# A minibinder for a CGNR zinc finger protein

The binder covers a largely helical surface of a zinc finger CGNR domain-containing protein from Actinomycetes, where small nonpolar side chains lie among charged ones. It is a 92-residue minibinder that presents its β-strands to this surface.

Target sequence: MPDLDRADLLLDLLNSAPVVGAGAGAGVDDLLDTDARAREWARSRGGAGTPVEAAHLRAARGVLQEVVRDRRPAADLQPFVDGVTWRPEIGAAGLRLYRHTGAAGDADRLLAVAAVLAWGALAERMPGRLRPCANGECHLFLLDRSRANTARWCSMRSCGNRMKARRHHARETPGTTGSGTP

Starting binder sequence: GKDVTIWIVIYKGKDSKDITIPVSIRGERSQLFIIVVDGNKLIVLVNSKKVFEKTGSPEEIKKLAKKVLKKILKEAIKGASDVKLENVRISQ

All structures and binding effects here are computed rather than measured. Each round makes one or more replacements in the parent sequence, the best binder so far.

## The first strand and the binder's loops

Round 1. With Tyr11Phe + Ser16Gly built in, the target is predicted to find the binder a looser partner. Tyr11, on the first strand, hydrogen-bonds to target Asp35 and rests against Pro51, Ala55 and Arg58. Phenylalanine lacks the hydroxyl and keeps no lasting contact. Loop position 16 only grazes the target either way, so the hydroxyl is the likelier explanation.

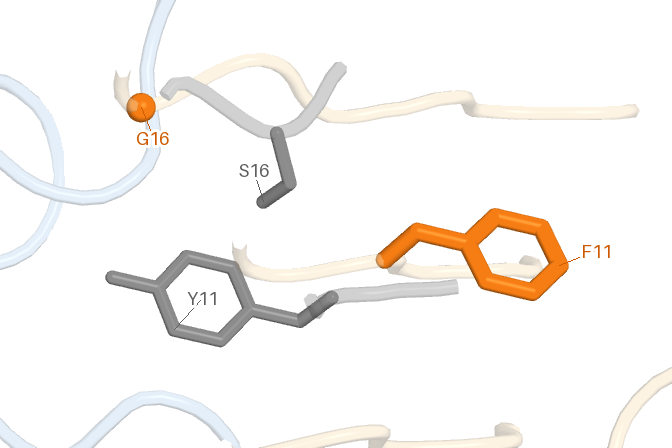
Tyr11Phe + Ser16Gly, with the old binder overlaid on the new pose and old side chains gray, new ones orange and target residues blue, though none is near enough to draw here. Throughout, dashed lines are the polar contacts of just the one model drawn; only those that persist from model to model count as bonds in the text.

Round 2. Applied to the parent sequence, Thr20Asp + Ser48Gly favors binding in the prediction. Position 20, on the second strand, has no steady partner before or after. Loop residue 48 gives up a hydrogen bond to the backbone of target Pro79, while binder Asn47 gains contact with Asp82. Glycine may let the loop settle, but the contacts leave the gain largely unexplained. Both replacements are carried forward.

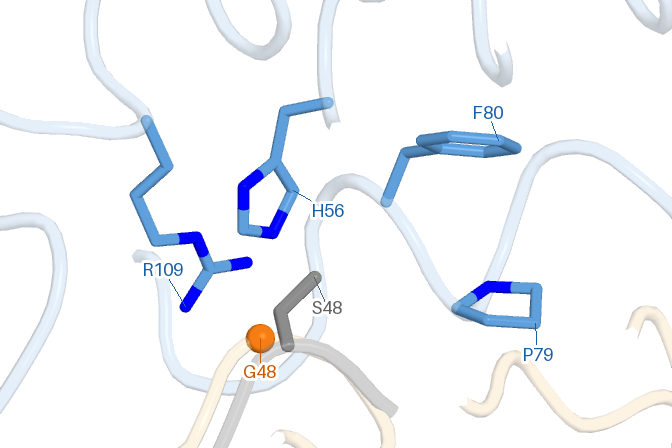
Ser48Gly beside target His56, Pro79, Phe80 and Arg109.

Round 3. Arg29Pro + Leu32Phe is expected to come out far behind the parent sequence. Loop residue Arg29 forms a salt bridge with target Asp82, and the binder's Leu32, on the third strand, sits against Pro79 and Phe80. The variant cannot be placed reliably on the target, so lost charge, a constrained backbone and added bulk all remain possible causes.

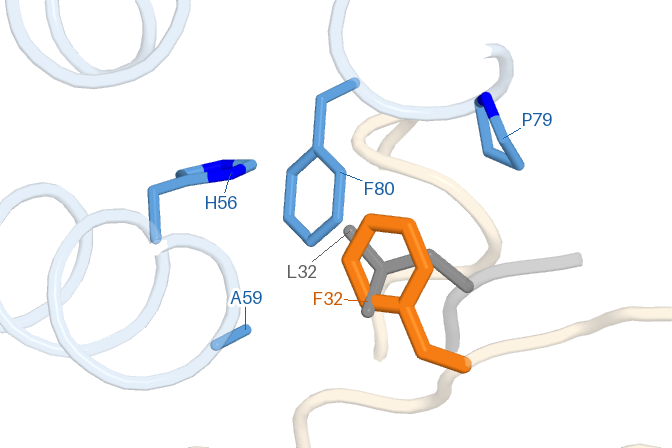
Leu32Phe with target His56, Ala59, Pro79 and Phe80.

Round 4. Tyr11His + Pro58Glu is predicted to be beneficial for binding. Histidine keeps the hydrogen bond to target Asp35 and the packing against Pro51, Ala54 and Ala55, though it leaves Arg58. Unlike phenylalanine, it offers a ring that can hydrogen-bond. Binder position 58, in a helix, makes no steady target contact, yet its share of the gain cannot be separated. Both join the parent sequence.

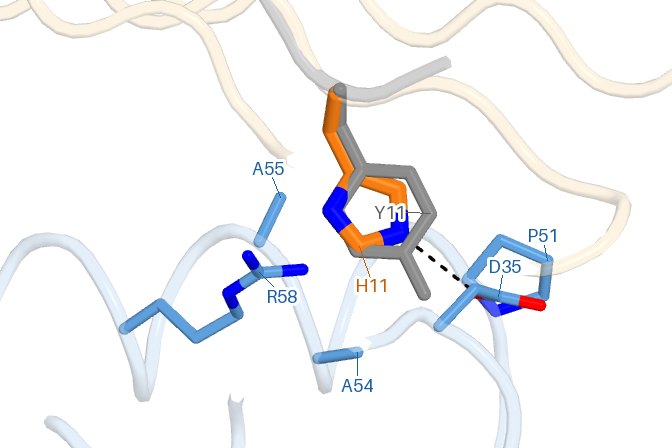
Tyr11His among target Asp35, Pro51, Ala54, Ala55 and Arg58.

## The third strand and its surroundings

Round 5. For Ser30Pro, modelled binding worsens sharply. Ser30, on the third strand, hydrogen-bonds to target Asp76. Proline still touches that residue but has neither a hydroxyl nor a backbone NH to donate. Binder Asp18 also loses its salt bridge with Arg58, suggesting that the disturbance spreads across the sheet.

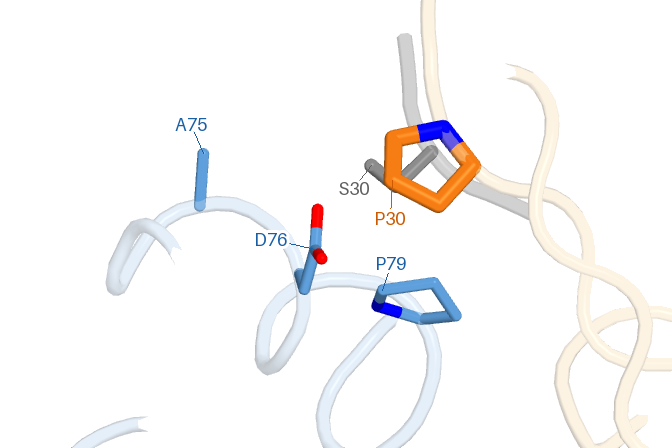
Ser30Pro next to target Ala75, Asp76 and Pro79.

Round 6. When Ser16Gln + Leu45Val is introduced, the computed complex is about as tight as before. On the fourth strand, Leu45 lies against target Val52, whereas valine meets His56 instead. Gln16 loses the faint contacts of serine. One packing contact apparently substitutes for another, and the parent sequence stands.

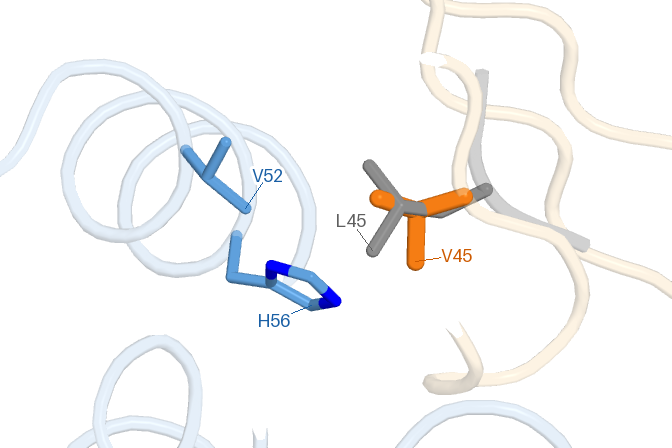
Leu45Val near target Val52 and His56.

Round 7. With Asp15Asn + Leu32Ala, the target should find the binder a far looser partner, according to the prediction. Binder Ala32 still reaches Pro79 and Phe80, but a methyl group presumably covers them much less well than leucine. Loop residue 15 also loses its contact with target Thr34, and binder Glu86 its salt bridge with Arg72, so the smaller side chain may not be the whole cause.

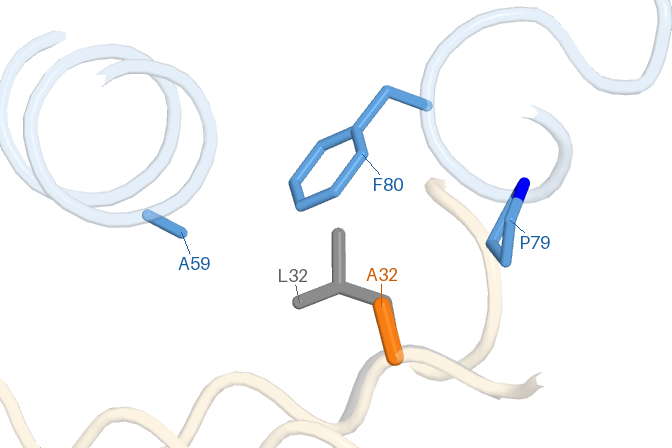
Leu32Ala facing target Ala59, Pro79 and Phe80.

Round 8. Thr5Ser + Asp38Val is computed to disfavor binding. Ser5, on the first strand, preserves threonine's hydrogen bonds to target Arg72 and Asp76, and Val38, on the third, meets Pro51 more fully than aspartate does. Binder Asn47 loses touch with Asp82, but the local contacts do not explain the decline.

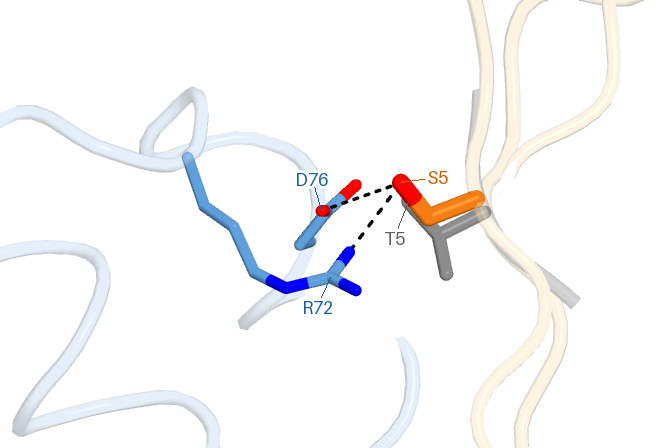
Thr5Ser with target Arg72 and Asp76.

## The side facing target Asp33, Asp35 and Arg58

Round 9. Pro22Ala is expected to come out ahead of the parent sequence. This second-strand residue goes from brushing target Arg72 to brushing Ala59, and the binder shifts. His11 trades its hydrogen bond with Asp35 for bonds to Arg58 and the Asp33 backbone, while binder Thr5 loses its bond to Asp76. Alanine restores a backbone NH and may let the strand relax into a better fit. It is carried forward.

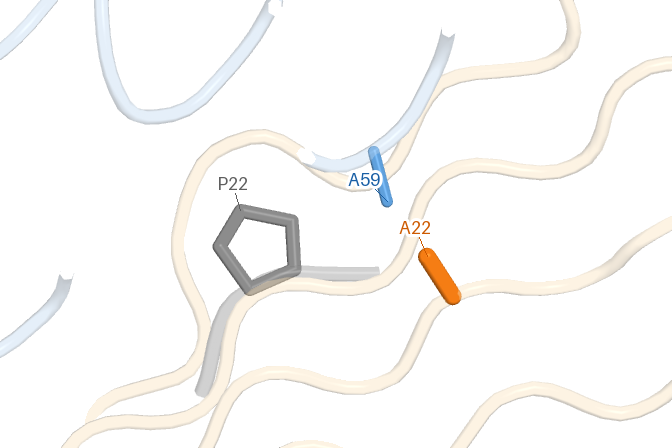
Pro22Ala near target Ala59, with the old binder overlaid on the new pose.

Round 10. His11Asp + Asn87Val is predicted to be strongly detrimental to binding. Asp11 gains a salt bridge with target Arg58 but loses histidine's packing and hydrogen bond at Asp33. It also brings negative charge toward Asp33 and Asp35, which may outweigh the new bridge. Loop position 87 has no steady contact in either form, though an indirect effect is possible.

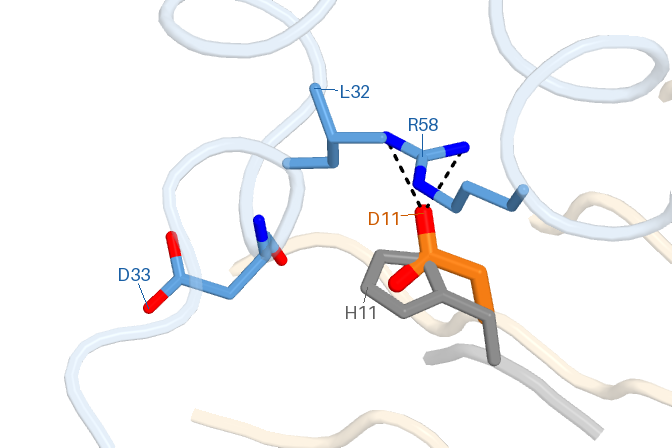
His11Asp beside target Leu32, Asp33 and Arg58.

Round 11. With Gln92Glu, modelled binding holds roughly steady. The binder's last residue only skims target Asp33 in either form, probably too lightly for the added charge to matter. The replacement is not kept.

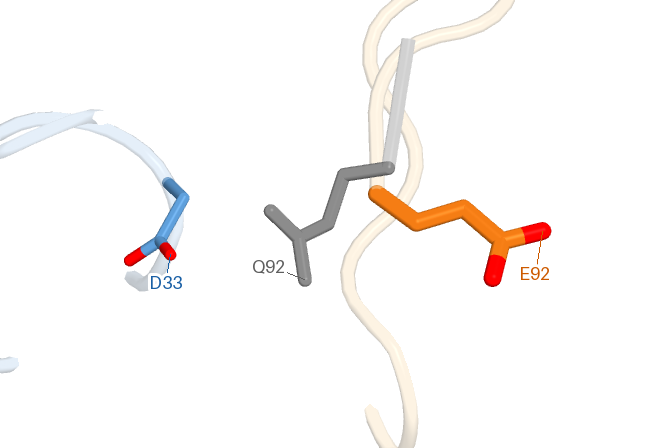
Gln92Glu near target Asp33.

Round 12. When Asp18His + Asp20Ala is introduced, the computed complex is much weaker. In the parent sequence, Asp20 now lies against target Ala55 and forms a salt bridge with Arg58, and alanine hardly reaches either. Loop residue His18 removes a negative charge from beside target Asp35, which ought to help, so the lost bridge is the more plausible cause.

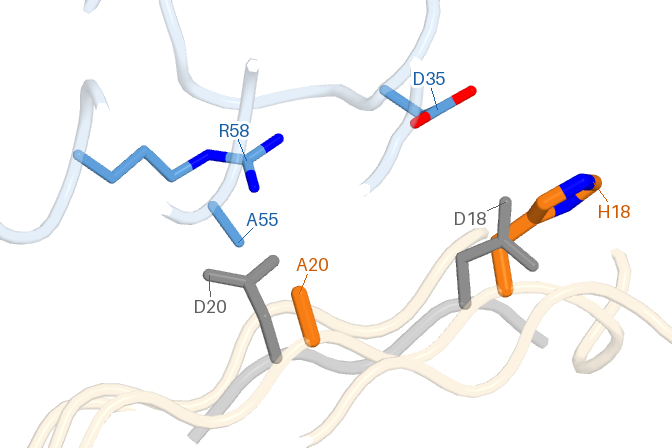
Asp18His + Asp20Ala with target Asp35, Ala55 and Arg58.

## Around the fourth strand and target Pro79

Round 13. With Leu45Phe, the target is predicted to find the binder an essentially unchanged partner. The ring keeps contact with target Val52 and adds His56, but binder Val36 leaves Val52 and Ile34 moves from Ala55 to Ala59. The extra bulk seems to redistribute packing without improving it, so leucine stays.

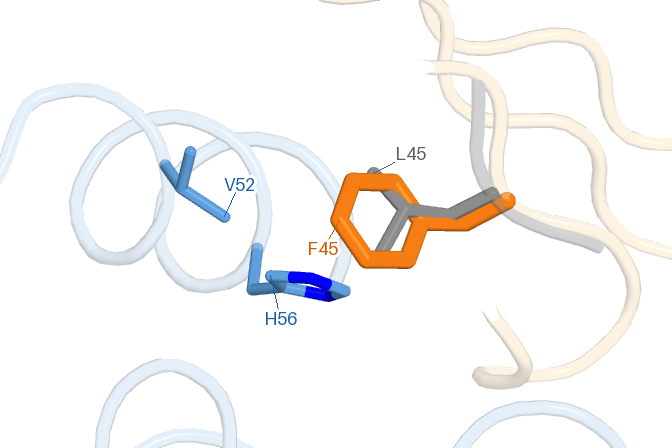
Leu45Phe against target Val52 and His56.

Round 14. Applied to the parent sequence, Gln31Ile + Gly48Tyr disfavors modelled binding. Position 31, on the third strand, only grazes target Pro79 either way. Tyr48 reaches Asp82, Gly83 and Arg109, but binder Asn47 loses Asp82 and Ile34 loses Ala55. The large ring may gain its contacts at the expense of others.

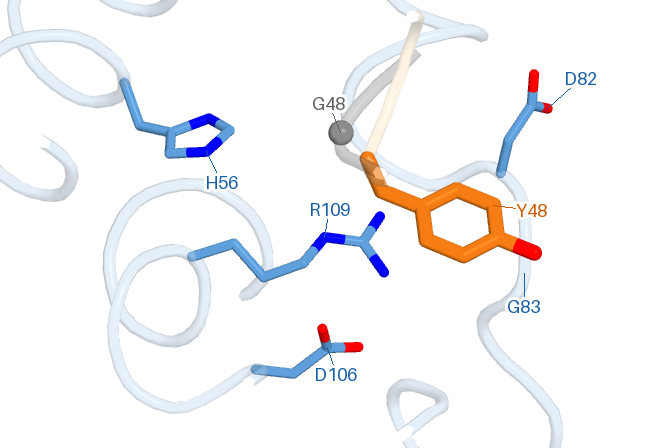
Gly48Tyr among target His56, Asp82, Gly83, Asp106 and Arg109.

Round 15. Leu32Phe + Asn47Leu is expected to come out behind the parent sequence. Binder Phe32 still meets target Pro79 and Phe80, but Leu47 gives up asparagine's close fit with Pro79 and Asp82. The binder shifts, breaking the hydrogen bonds from its Ser24 to Arg72 and its Ser30 to Asp76. Either the bulkier ring or the loss of a polar loop residue could be responsible.

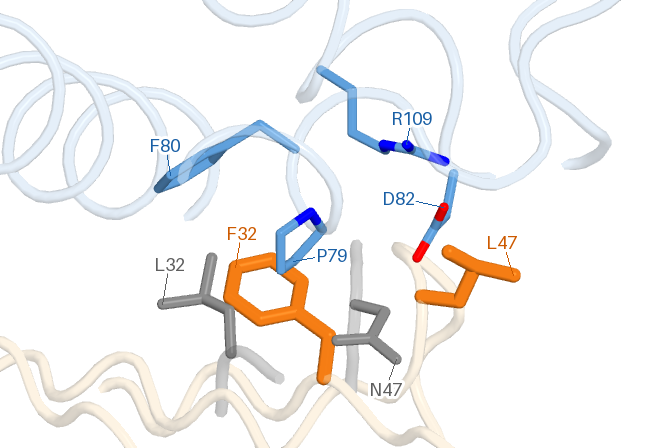
Leu32Phe + Asn47Leu with target Pro79, Phe80, Asp82 and Arg109.

## The interface as a whole

The best design comes from round 9 and carries Tyr11His + Thr20Asp + Pro22Ala + Ser48Gly + Pro58Glu. It is predicted to bind far better than the starting binder, with a confidently modelled interface.

Final binder sequence: GKDVTIWIVIHKGKDSKDIDIAVSIRGERSQLFIIVVDGNKLIVLVNGKKVFEKTGSEEEIKKLAKKVLKKILKEAIKGASDVKLENVRISQ

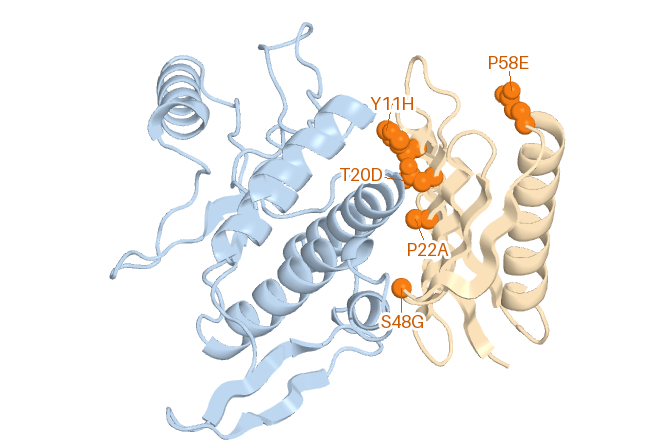
The final complex, with the target pale blue, the binder pale orange and side chains that differ from the start as orange spheres.

The predictions favor nonpolar packing flanked by matched polar groups, although paired replacements leave many individual preferences inferred. Binder Leu32 covers target Pro79 and Phe80, and variants with alanine or phenylalanine there fare worse. Ile34 covers Ala55 and His56, while Val36 and Leu45 meet Val52. Position 45 tolerates both smaller and larger nonpolar side chains.

Around this patch, the models favor a hydrogen-bonding ring at binder position 11 and an acid at 20, facing target Arg58. Binder Ser30 and Arg26 engage Asp76, Arg29 and Asn47 engage Asp82, and Trp7 and Ser24 engage Arg72. Alanine suits position 22, and glycine appears to suit 48.

The predictions argue against proline at binder positions 22 and 30, and less certainly at 29. They also caution against phenylalanine or aspartate at 11, removing the acid at 20, and trading Asn47 or Gly48 for bulky, more hydrophobic residues.